# Mutational analysis of an antibody Fv against a Sphingopyxis WYL domain-containing protein

The target was a WYL domain-containing protein from Sphingopyxis.

Target sequence: MNIIELAVEALDRAIPLCILYEGKPKTIEVHAVGLSVKDNAPVIRGFQIDGEASRPLPCWALLRVDKIEEAGFGTPTSDAPRPGYVQGDKQMSKIIREIVL

Starting Fv, numbered sequentially along each chain: VH: EVQLQQSGAELVKPGASVKISCKASGYTFTDYWMNWVKQSRGKSLEWIGYIDPEDGNTNYNQRFKGKATLTVDKSSSTAYIQLNSLTSEDSAVYYCARIKRGRSQGMDYWGQGTSVTVSS VL: DIVMTQTTSSLSASLGDRVTISCRASQDIVRVLNWYQQKPDGTVKLLLYYASRLASGVPSRFSGSGSGTDYSLTISNLEPEDIATYYCQQDFTLPTTFGGGTKLEIK

Co-folded model of the target and the binder:
């Protein structure tokens, strides 16, 4: 299953997505999947709840799909939608799927 | 109910320009991008571009850059396409169709189409 | 540009039949594929989005499937109002592109 399809399924089923991102494990709650305004490359808007991050957790992240090395479903508990998610993410040129608030 | 009402058929000469209108009603005009789609006789559908009525930002299929210009009038909830330097290859039916801003969830309402015939 | 191919340009079937219309993308479009119905009078309606999700008001006899590059639309229990041309569309990358259409006629 393609990483984009896994992310959409995680969003729709409210399941965390566990990824290896630039060699770092991350557990995220997917809020949107789309294309970046910078170069139209696939991106995921996630709320990171566990793993390695450069910022204190929990935190919002815009993650590039081309930097995800592995992906799988986490434990069956996602508390998305999280406060602070803004519908119509302005860093996406096109939204394939986004969480319903 | 949602409606997209397009202006009437156009018969024009080569080299001329035409401007087609698409008046929206029954929804918040700025919540949706407006697409324009060309269908030549007996042919498939061809995406021309979209315009975001909120800020006037446009995105064109490269094949239609210089041919088509998309604009909106927010006060009248109307989108426009202007086609320039018309040739017989521009003869087609032109549709407007809305899509939820920034989404790929499909064009859920279409105008009735406007026939443009370019003849000598 | 992503080329969308519907190899069957026309199809004939009987009322009550089940028909399947195929659509192939020139590259992986990750299920970002829509289906449209164009009636003979030119009226266009959205049937399905994201390969398999029904648009509002569309009867459940319409269904969609596929992933990667290969997609299909299935119409079960054909009705007279299903006389139309059916188009697939990828909306994964710009420019969004359409298949060539499949015209469905009822015997």
């Amino acid at each position: 299953m393609n990483i984009i399809e896994l992310a959409v399924e995680a969003l729709d089923r409210a399941i965390p997505l566990c990824i290896l991102y630039e060699g770092k494990p991350k557990t995220i709650e997917v809020h949107a999947v789309g294309l970046s305004v910078k170069d139209n490359a696939p991106v995921i808007r996630g709320f990171q709840i566990d793993g390695e991050a450069s910022r204190p957790l929990p935190c919002w992240a815009l993650l590039r799909v081309d930097k995800i090395e592995e992906a799988g479903f986490g434990t069956p508990t996602s508390d998305a939608p999280r406060p602070g998610y803004v519908q119509g993410d302005k860093q996406m040129s096109k939204i394939i799927r986004e969480i319903v608030l | 109910e949602v409606q997209l009402q397009q202006s009437g058929a156009e018969l024009v000469k080569p080299g001329a320009s035409v401007k087609i209108s698409c008046k929206a009603s029954g929804y918040t005009f700025t919540d949706y991008w407006m697409n324009w789609v060309k269908q030549s006789r007996g042919k498939s559908l061809e995406w021309i571009g979209y315009i975001d009525p909120e800020d006037g930002n446009t995105n064109y299929n490269q094949r239609f850059k210089g041919k088509a210009t998309l604009t909106v009038d927010k006060s009248s909830s109307t989108a426009y396409i202007q086609l320039n330097s018309l040739t017989s290859e521009d003869s087609a039916v032109y549709y407007c169709a809305r899509i939820k801003r920034g989404r790929s969830q499909g064009m859920d309402y279409w105008g009735q189409g406007t026939s443009v015939t370019v003849s000598s | 540009d992503i080329v969308m191919t519907q190899t069957t340009s026309s199809l004939s079937a009987s009322l009550g039949d089940r028909v399947t219309i195929s659509c192939r993308a020139s590259q992986d479009i990750v299920r970002v594929l829509n289906w449209y119905q164009q009636k003979p009078d030119g009226t266009v309606k959205l049937l399905l989005y994201y390969a398999s999700r029904l648009a509002s008001g569309v009867p459940s006899r319409f269904s969609g499937s596929g992933s990667g590059t290969d997609y299909s639309l299935t119409i079960s229990n054909l009705e007279p109002e299903d006389i139309a041309t059916y188009y697939c569309q990828q909306d994964f990358t710009l420019p969004t592109t359409f298949g060539g259409g499949t015209k469905l006629e009822i015997k």

All structures and binding outcomes described here were predicted by computation rather than measured.

## CDR-H3 and CDR-L3 along the target strand

The first candidate combined heavy-chain S104G with light-chain L94F. Both original residues rested against target Lys94, and Ser104 also formed a backbone hydrogen bond with target Ile95. The pair was likely a setback, and the starting design remained the baseline. The complex could not be modelled reliably, so neither mutation could be singled out.

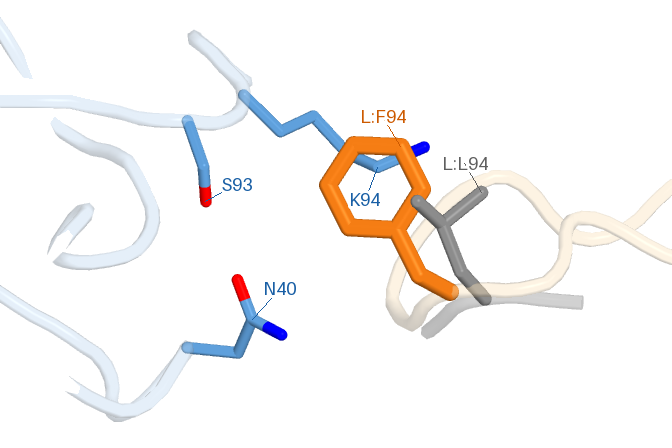
Light-chain L94F near target Asn40, Ser93 and Lys94, with the old side chain gray, the new one orange and the target blue. Here and below, any dashes link polar atoms that lie close in one sampled model; the discussion ignores those that don't recur across predictions.

Heavy-chain G102Q added a side chain where glycine had offered only a backbone hydrogen bond to target Ile95. It was a large predicted gain for binding and became the baseline. Glutamine kept that bond, lay against target Gly88 and Ile95, and hydrogen-bonded to the backbones of target Asp89 and Met92. Its amide probably anchored CDR-H3 to a target loop that glycine could not reach.

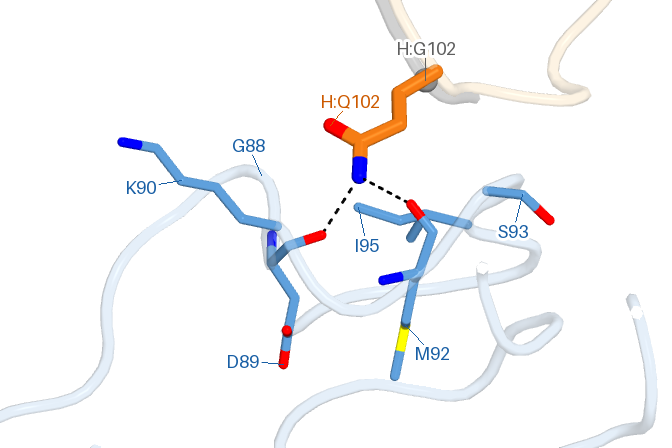
Heavy-chain G102Q with target Gly88, Asp89, Met92 and Ile95.

## CDR-L2 and the CDR-H3 loop

Light-chain Y50H replaced a CDR-L2 tyrosine that contacted target Val8 and Ile96. With this mutation, the Fv was predicted to bind far less readily. No dependable binding geometry emerged; the smaller, more polar ring may have covered these hydrophobic residues poorly.

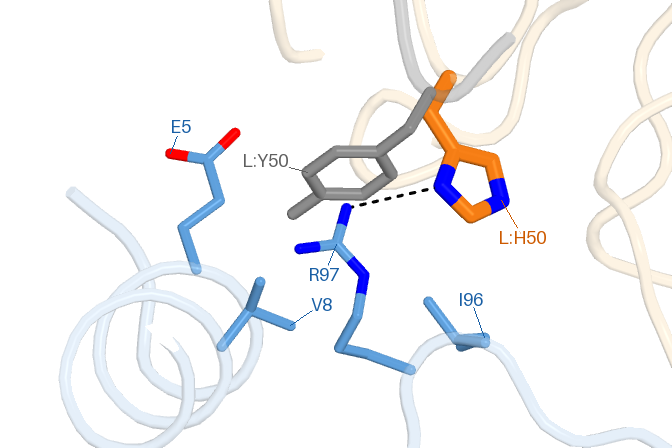
Light-chain Y50H near target Val8 and Ile96.

Heavy-chain Q102R, R103S and S104E were introduced together. Gln102 had bonded to the target loop, Arg103 had contacted target Ile95 and formed a salt bridge with Glu98, and Ser104 had engaged target Lys94 and Ile95. Predicted affinity diminished relative to the baseline. Heavy-chain Glu104 paired with target Arg97, but Ser103 only grazed the target, and the backbone hydrogen bonds at positions 102 and 104 disappeared. The new salt bridge apparently could not offset these losses.

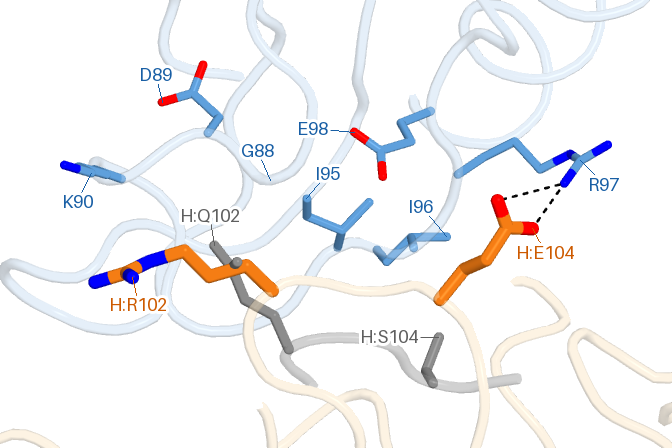
Heavy-chain Q102R and S104E with target Gly88, Lys90, Ile95 and Arg97.

Light-chain Y50S exchanged the ring lying over target Val8 and Ile96 for a short polar side chain. Introduced into the binder, it severely compromised predicted affinity. The placement of the Fv was again uncertain, consistent with a hydroxyl being no substitute for tyrosine's broad surface.

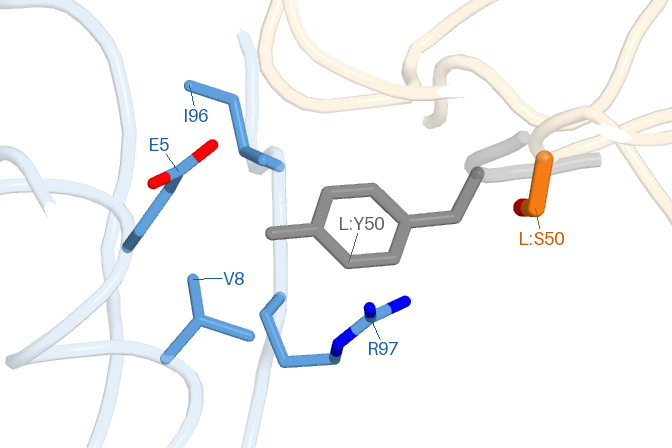
Light-chain Y50S near target Val8 and Ile96.

Heavy-chain Q105L altered a residue that only brushed target Arg97. The mutant's predicted binding was roughly preserved, and the baseline stood. Leucine made no persistent contact, and heavy-chain Ser104 ceased to rest against target Lys94, suggesting that neither lost contact mattered much.

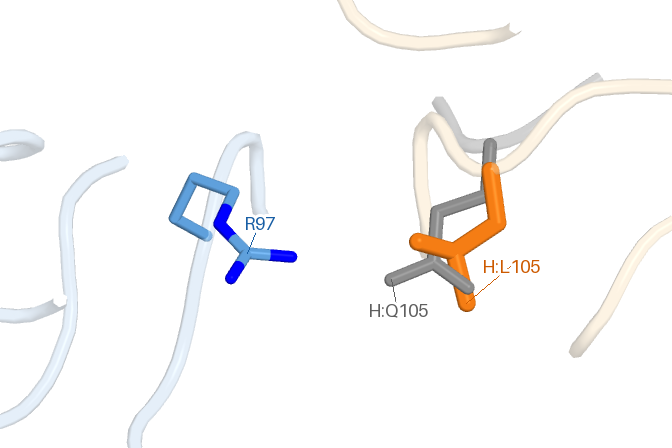
Heavy-chain Q105L near target Arg97.

## The light-chain loops

Light-chain P95D and T96L changed CDR-L3 residues that had no lasting contact with the target. The pair was likely a large improvement, and both were carried forward. Asp95 still made no contact and Leu96 only skimmed target Lys94. However, light-chain Thr93 gained a backbone hydrogen bond to that lysine and Leu94 settled against it, while heavy-chain Ser104 lost contact with it and light-chain Tyr50 with target Ile96. The benefit was plausibly indirect, through a reshaped loop, and could not be assigned to either mutation.

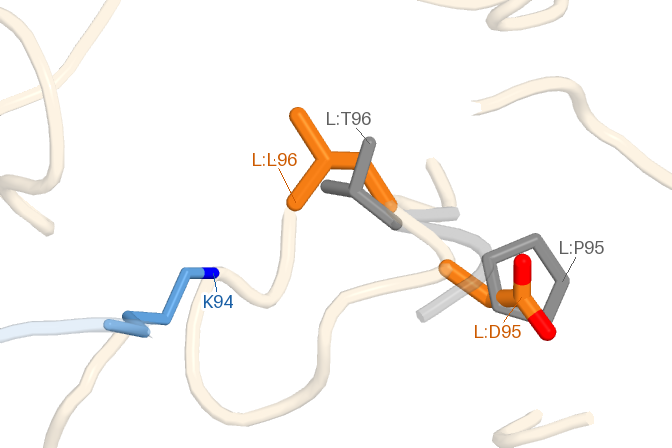
Light-chain P95D and T96L near target Lys94.

Light-chain D28N and R53K came next. Asp28 had hydrogen-bonded to target Asn2 while lying near the like-charged Glu5; Arg53 had formed a salt bridge with target Asp12 while pressing against Arg97. Together they were a predicted loss for binding. Both the hydrogen bond and the salt bridge vanished, yet light-chain Lys53 remained beside target Arg97, probably retaining the repulsion without the compensating attraction.

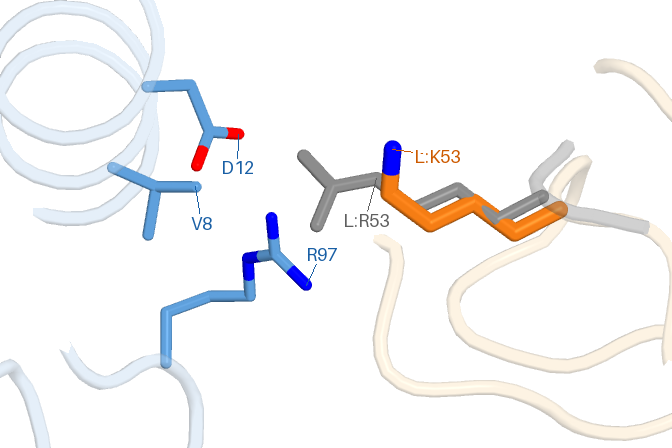
Light-chain R53K with target Val8, Asp12 and Arg97.

Another candidate carried light-chain F92P, L94V and L96Y. Phe92 had covered target Ile4 and Ile96, Leu94 had contacted target Asn40, Ser93 and Lys94, and Leu96 had grazed that lysine. The Fv was now expected to bind far less readily. Pro92 made only glancing contacts, Val94 reached only target Asn40, and Tyr96 added nothing evident. Light-chain Val32 also lost target Ile96, so reduced hydrophobic burial was a likely cause.

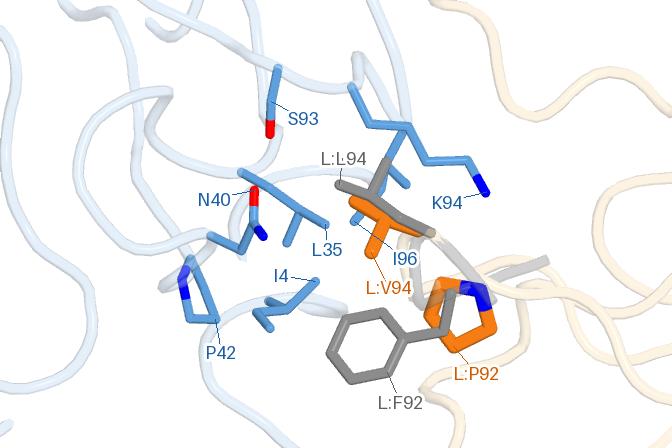
Light-chain F92P and L94V with target Ile4, Asn40, Lys94 and Ile96.

Light-chain V30I, R31K and F92D altered residues that contacted, respectively, target Asn2 and Ile4, target Glu5, and target Ile4 and Ile96. Predicted affinity fell far below the baseline. Ile30 kept only target Ile4, while Lys31 and Asp92 scarcely reached the target. Placing a carboxylate at a hydrophobic patch seemed the likeliest cost, although it was not tested alone.

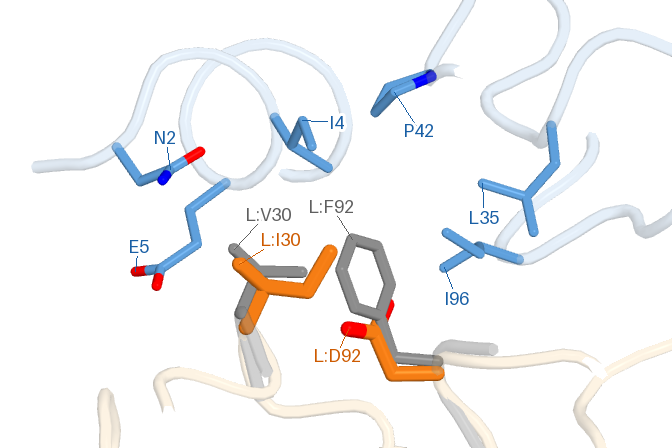
Light-chain V30I and F92D with target Asn2, Ile4 and Ile96.

## The strand from Ser93 to Glu98 and its surroundings

Heavy-chain R103Q and M107L replaced the arginine that engaged target Ile95 and Glu98 and a methionine outside the contact surface. Predicted affinity was essentially conserved, and the pair was not retained. Gln103 kept the Ile95 contact and hydrogen-bonded to Glu98, while Leu107 stayed clear of the target. Heavy-chain Ser104 gained a further bond to the backbone of target Ile95. A positive charge at position 103 thus appeared dispensable.

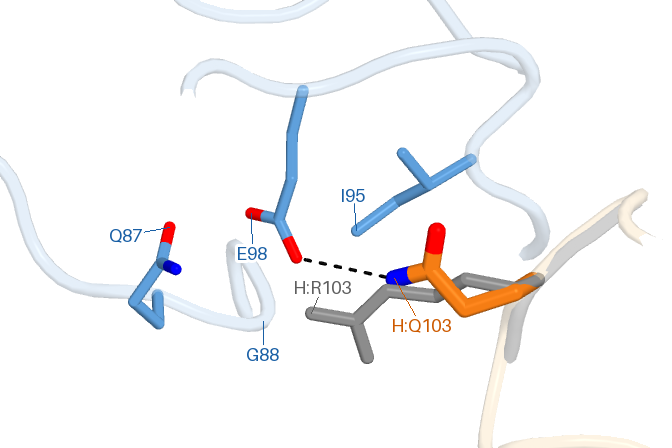
Heavy-chain R103Q with target Ile95 and Glu98.

Light-chain L94F was then examined alone, replacing the leucine against target Asn40, Ser93 and Lys94. The mutant's predicted binding was diminished. Phenylalanine touched the same residues, so the contacts did not explain the result.

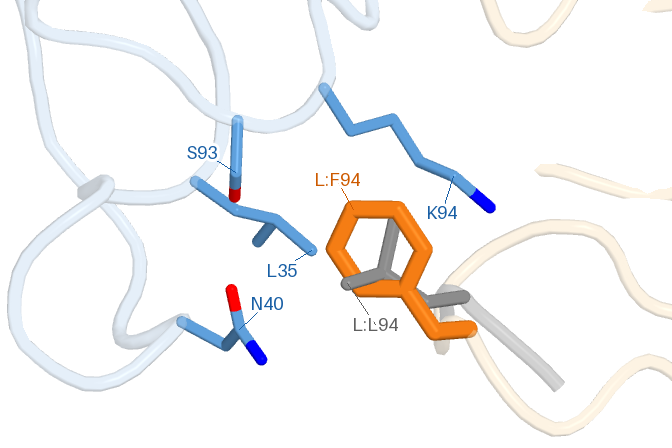
Light-chain L94F with target Asn40, Ser93 and Lys94.

Heavy-chain R103P was paired with light-chain F92Y, changing the salt-bridge partner of target Glu98 and the ring over target Ile4 and Ile96. The combination was likely a severe setback. Tyr92 kept the ring's contacts, and Pro103 lay against target Ile95 and Glu98 without a salt bridge. Heavy-chain Gln102 lost its hold on target Gly88, Asp89 and Met92, bonding to the Ser93 backbone instead. Proline may have distorted CDR-H3, though a penalty for burying the tyrosine hydroxyl could not be excluded.

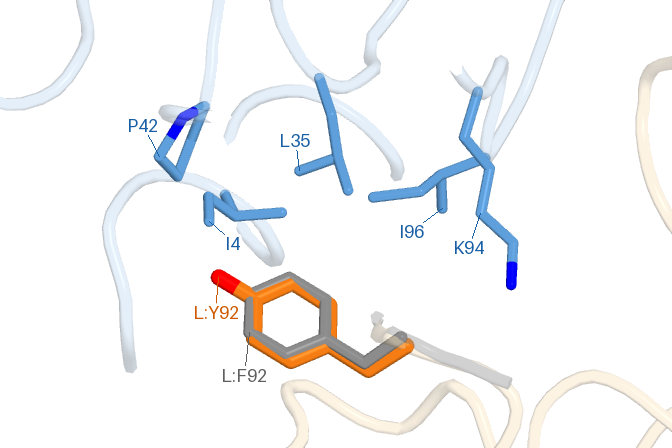
Light-chain F92Y with target Ile4, Leu35 and Ile96.

Heavy-chain R103Q and Q105L were next combined with light-chain R53T. Arg103 had engaged target Ile95 and Glu98, Gln105 had no stable contact, and Arg53 lay by target Asp12 and Arg97. The set was a predicted gain for binding and became the baseline. Gln103 again hydrogen-bonded to target Glu98, heavy-chain Ser104 gained its additional bond to target Ile95, and neither Leu105 nor Thr53 maintained contact. Since the heavy-chain mutations had appeared in neutral candidates, relief of repulsion from target Arg97 was a plausible explanation, but R53T was never isolated.

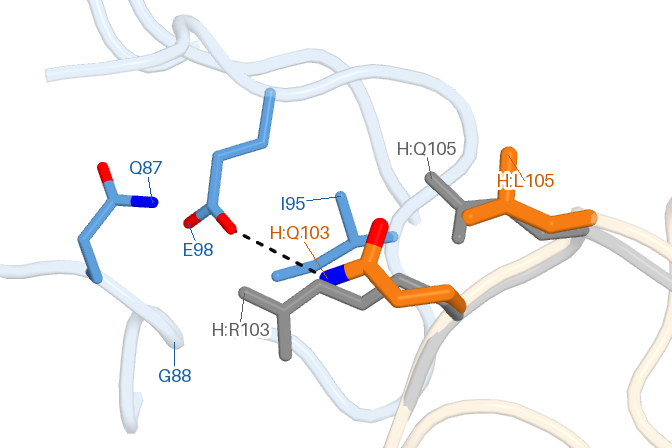
Heavy-chain R103Q and Q105L near target Ile95 and Glu98.

## The helix face and the adjoining strand

Light-chain Y50G removed a side chain whose remaining contact was target Val8. The Fv was predicted to bind far less readily. Glycine did not engage the target, and light-chain Val32 lost target Ile96, suggesting that tyrosine also supported neighbouring hydrophobic contacts.

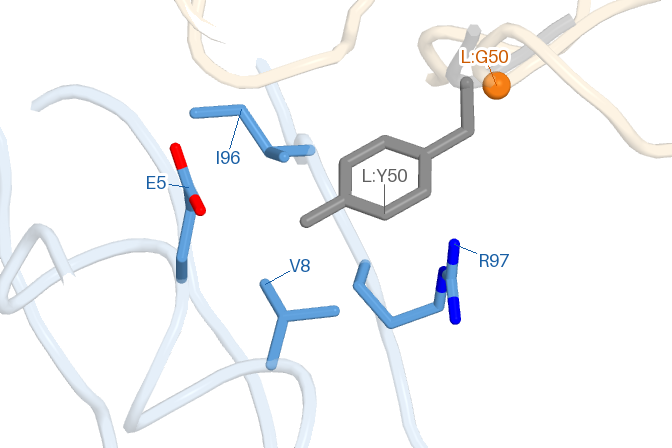
Light-chain Y50G near target Val8 and Ile96.

Heavy-chain N57D and Q102R were joined by light-chain D95T. Of the original residues, only Gln102 held the target, through Gly88, Asp89, Met92 and Ile95. Predicted affinity dropped sharply from the baseline. Arg102 still bonded to the target backbone but no longer nestled against Gly88 and Ile95. The other new residues made no contact, although light-chain Leu94 lost target Ser93. A poorer fit at position 102, a rearranged CDR-L3, or both could have been responsible.

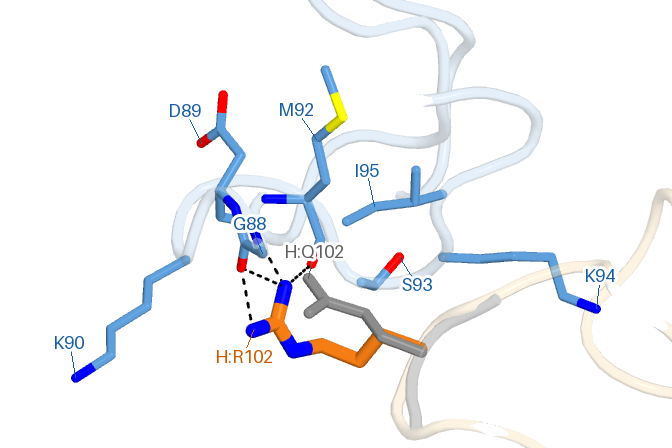
Heavy-chain Q102R with target Gly88, Asp89, Met92, Ser93 and Ile95.

Heavy-chain S104D accompanied light-chain Y50Q and D91W. Ser104 had bonded to the backbone of target Ile95, Tyr50 had covered target Val8, and Asp91 had held target Lys94 by a salt bridge and a backbone hydrogen bond. Predicted affinity was heavily compromised. The complex was too uncertain to interpret, and any of these substitutions could have disrupted it.

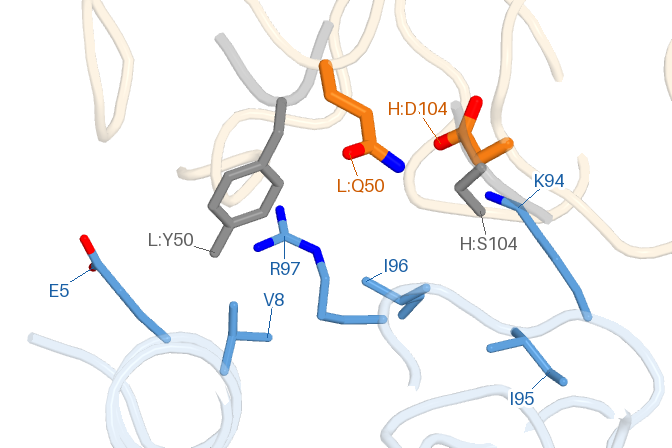
Heavy-chain S104D and light-chain Y50Q near target Val8, Lys94 and Ile95.

Light-chain R31K, Y50R and L94Q replaced residues lying against target Glu5, Val8, and Ser93 and Lys94, respectively. The mutant's predicted binding was diminished. Lys31 only brushed target Glu5, and Arg50 left target Val8 for the like-charged Arg97. Gln94 hydrogen-bonded to target Ser93, and light-chain Val30 reached target Glu5, but these gains apparently did not offset the lost contacts and added repulsion.

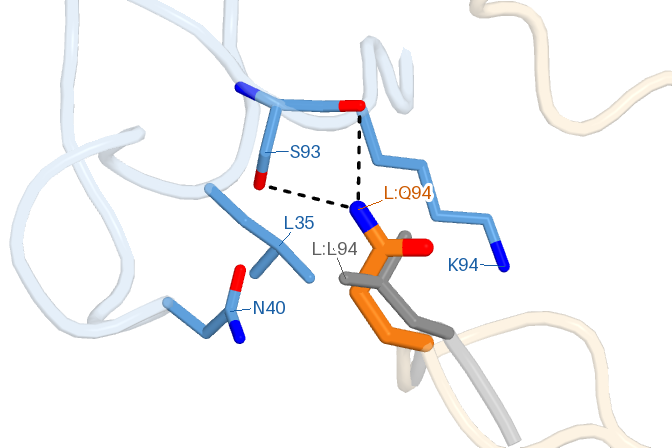
Light-chain L94Q with target Asn40, Ser93 and Lys94.

## The assembled interface

The best design carried heavy-chain G102Q, R103Q and Q105L with light-chain R53T, P95D and T96L. It was predicted to bind far better than the starting Fv, and its interface was modelled with confidence.

Final sequence: VH: EVQLQQSGAELVKPGASVKISCKASGYTFTDYWMNWVKQSRGKSLEWIGYIDPEDGNTNYNQRFKGKATLTVDKSSSTAYIQLNSLTSEDSAVYYCARIKRQQSLGMDYWGQGTSVTVSS VL: DIVMTQTTSSLSASLGDRVTISCRASQDIVRVLNWYQQKPDGTVKLLLYYASTLASGVPSRFSGSGSGTDYSLTISNLEPEDIATYYCQQDFTLDLTFGGGTKLEIK

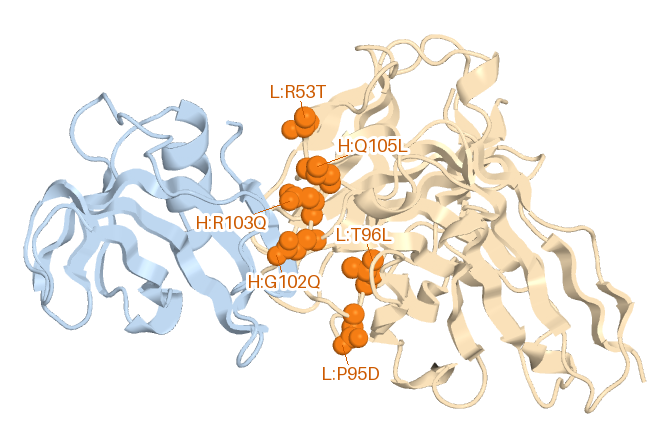
The final complex, with the target pale blue, the binder pale orange and side chains that differ from the start shown as orange spheres.

The predictions favored a binder that gripped the target strand from both CDR3 loops. On the heavy chain, this meant glutamine at position 102 to reach the backbone of the target loop, glutamine or arginine at 103 for target Ile95 and Glu98, and serine at 104 to bond with the Ile95 backbone. On the light chain, Asp91, Thr93 and Leu94 surrounded target Lys94, with the Asp95 and Leu96 pair apparently shaping the loop.

The hydrophobic patch of target Ile4, Val8 and Ile96 was best served by light-chain Tyr50 and Phe92, supported by Val30 and Val32. At its edge, light-chain Asp28 and Arg31 met target Asn2 and Glu5. Every candidate that replaced Tyr50 or Phe92 fared worse, although only Tyr50 was varied alone. The predictions also disfavored phenylalanine at light-chain 94 and, less certainly because they came in combinations, arginine at heavy-chain 102, proline at heavy-chain 103, and positive charge beside target Arg97.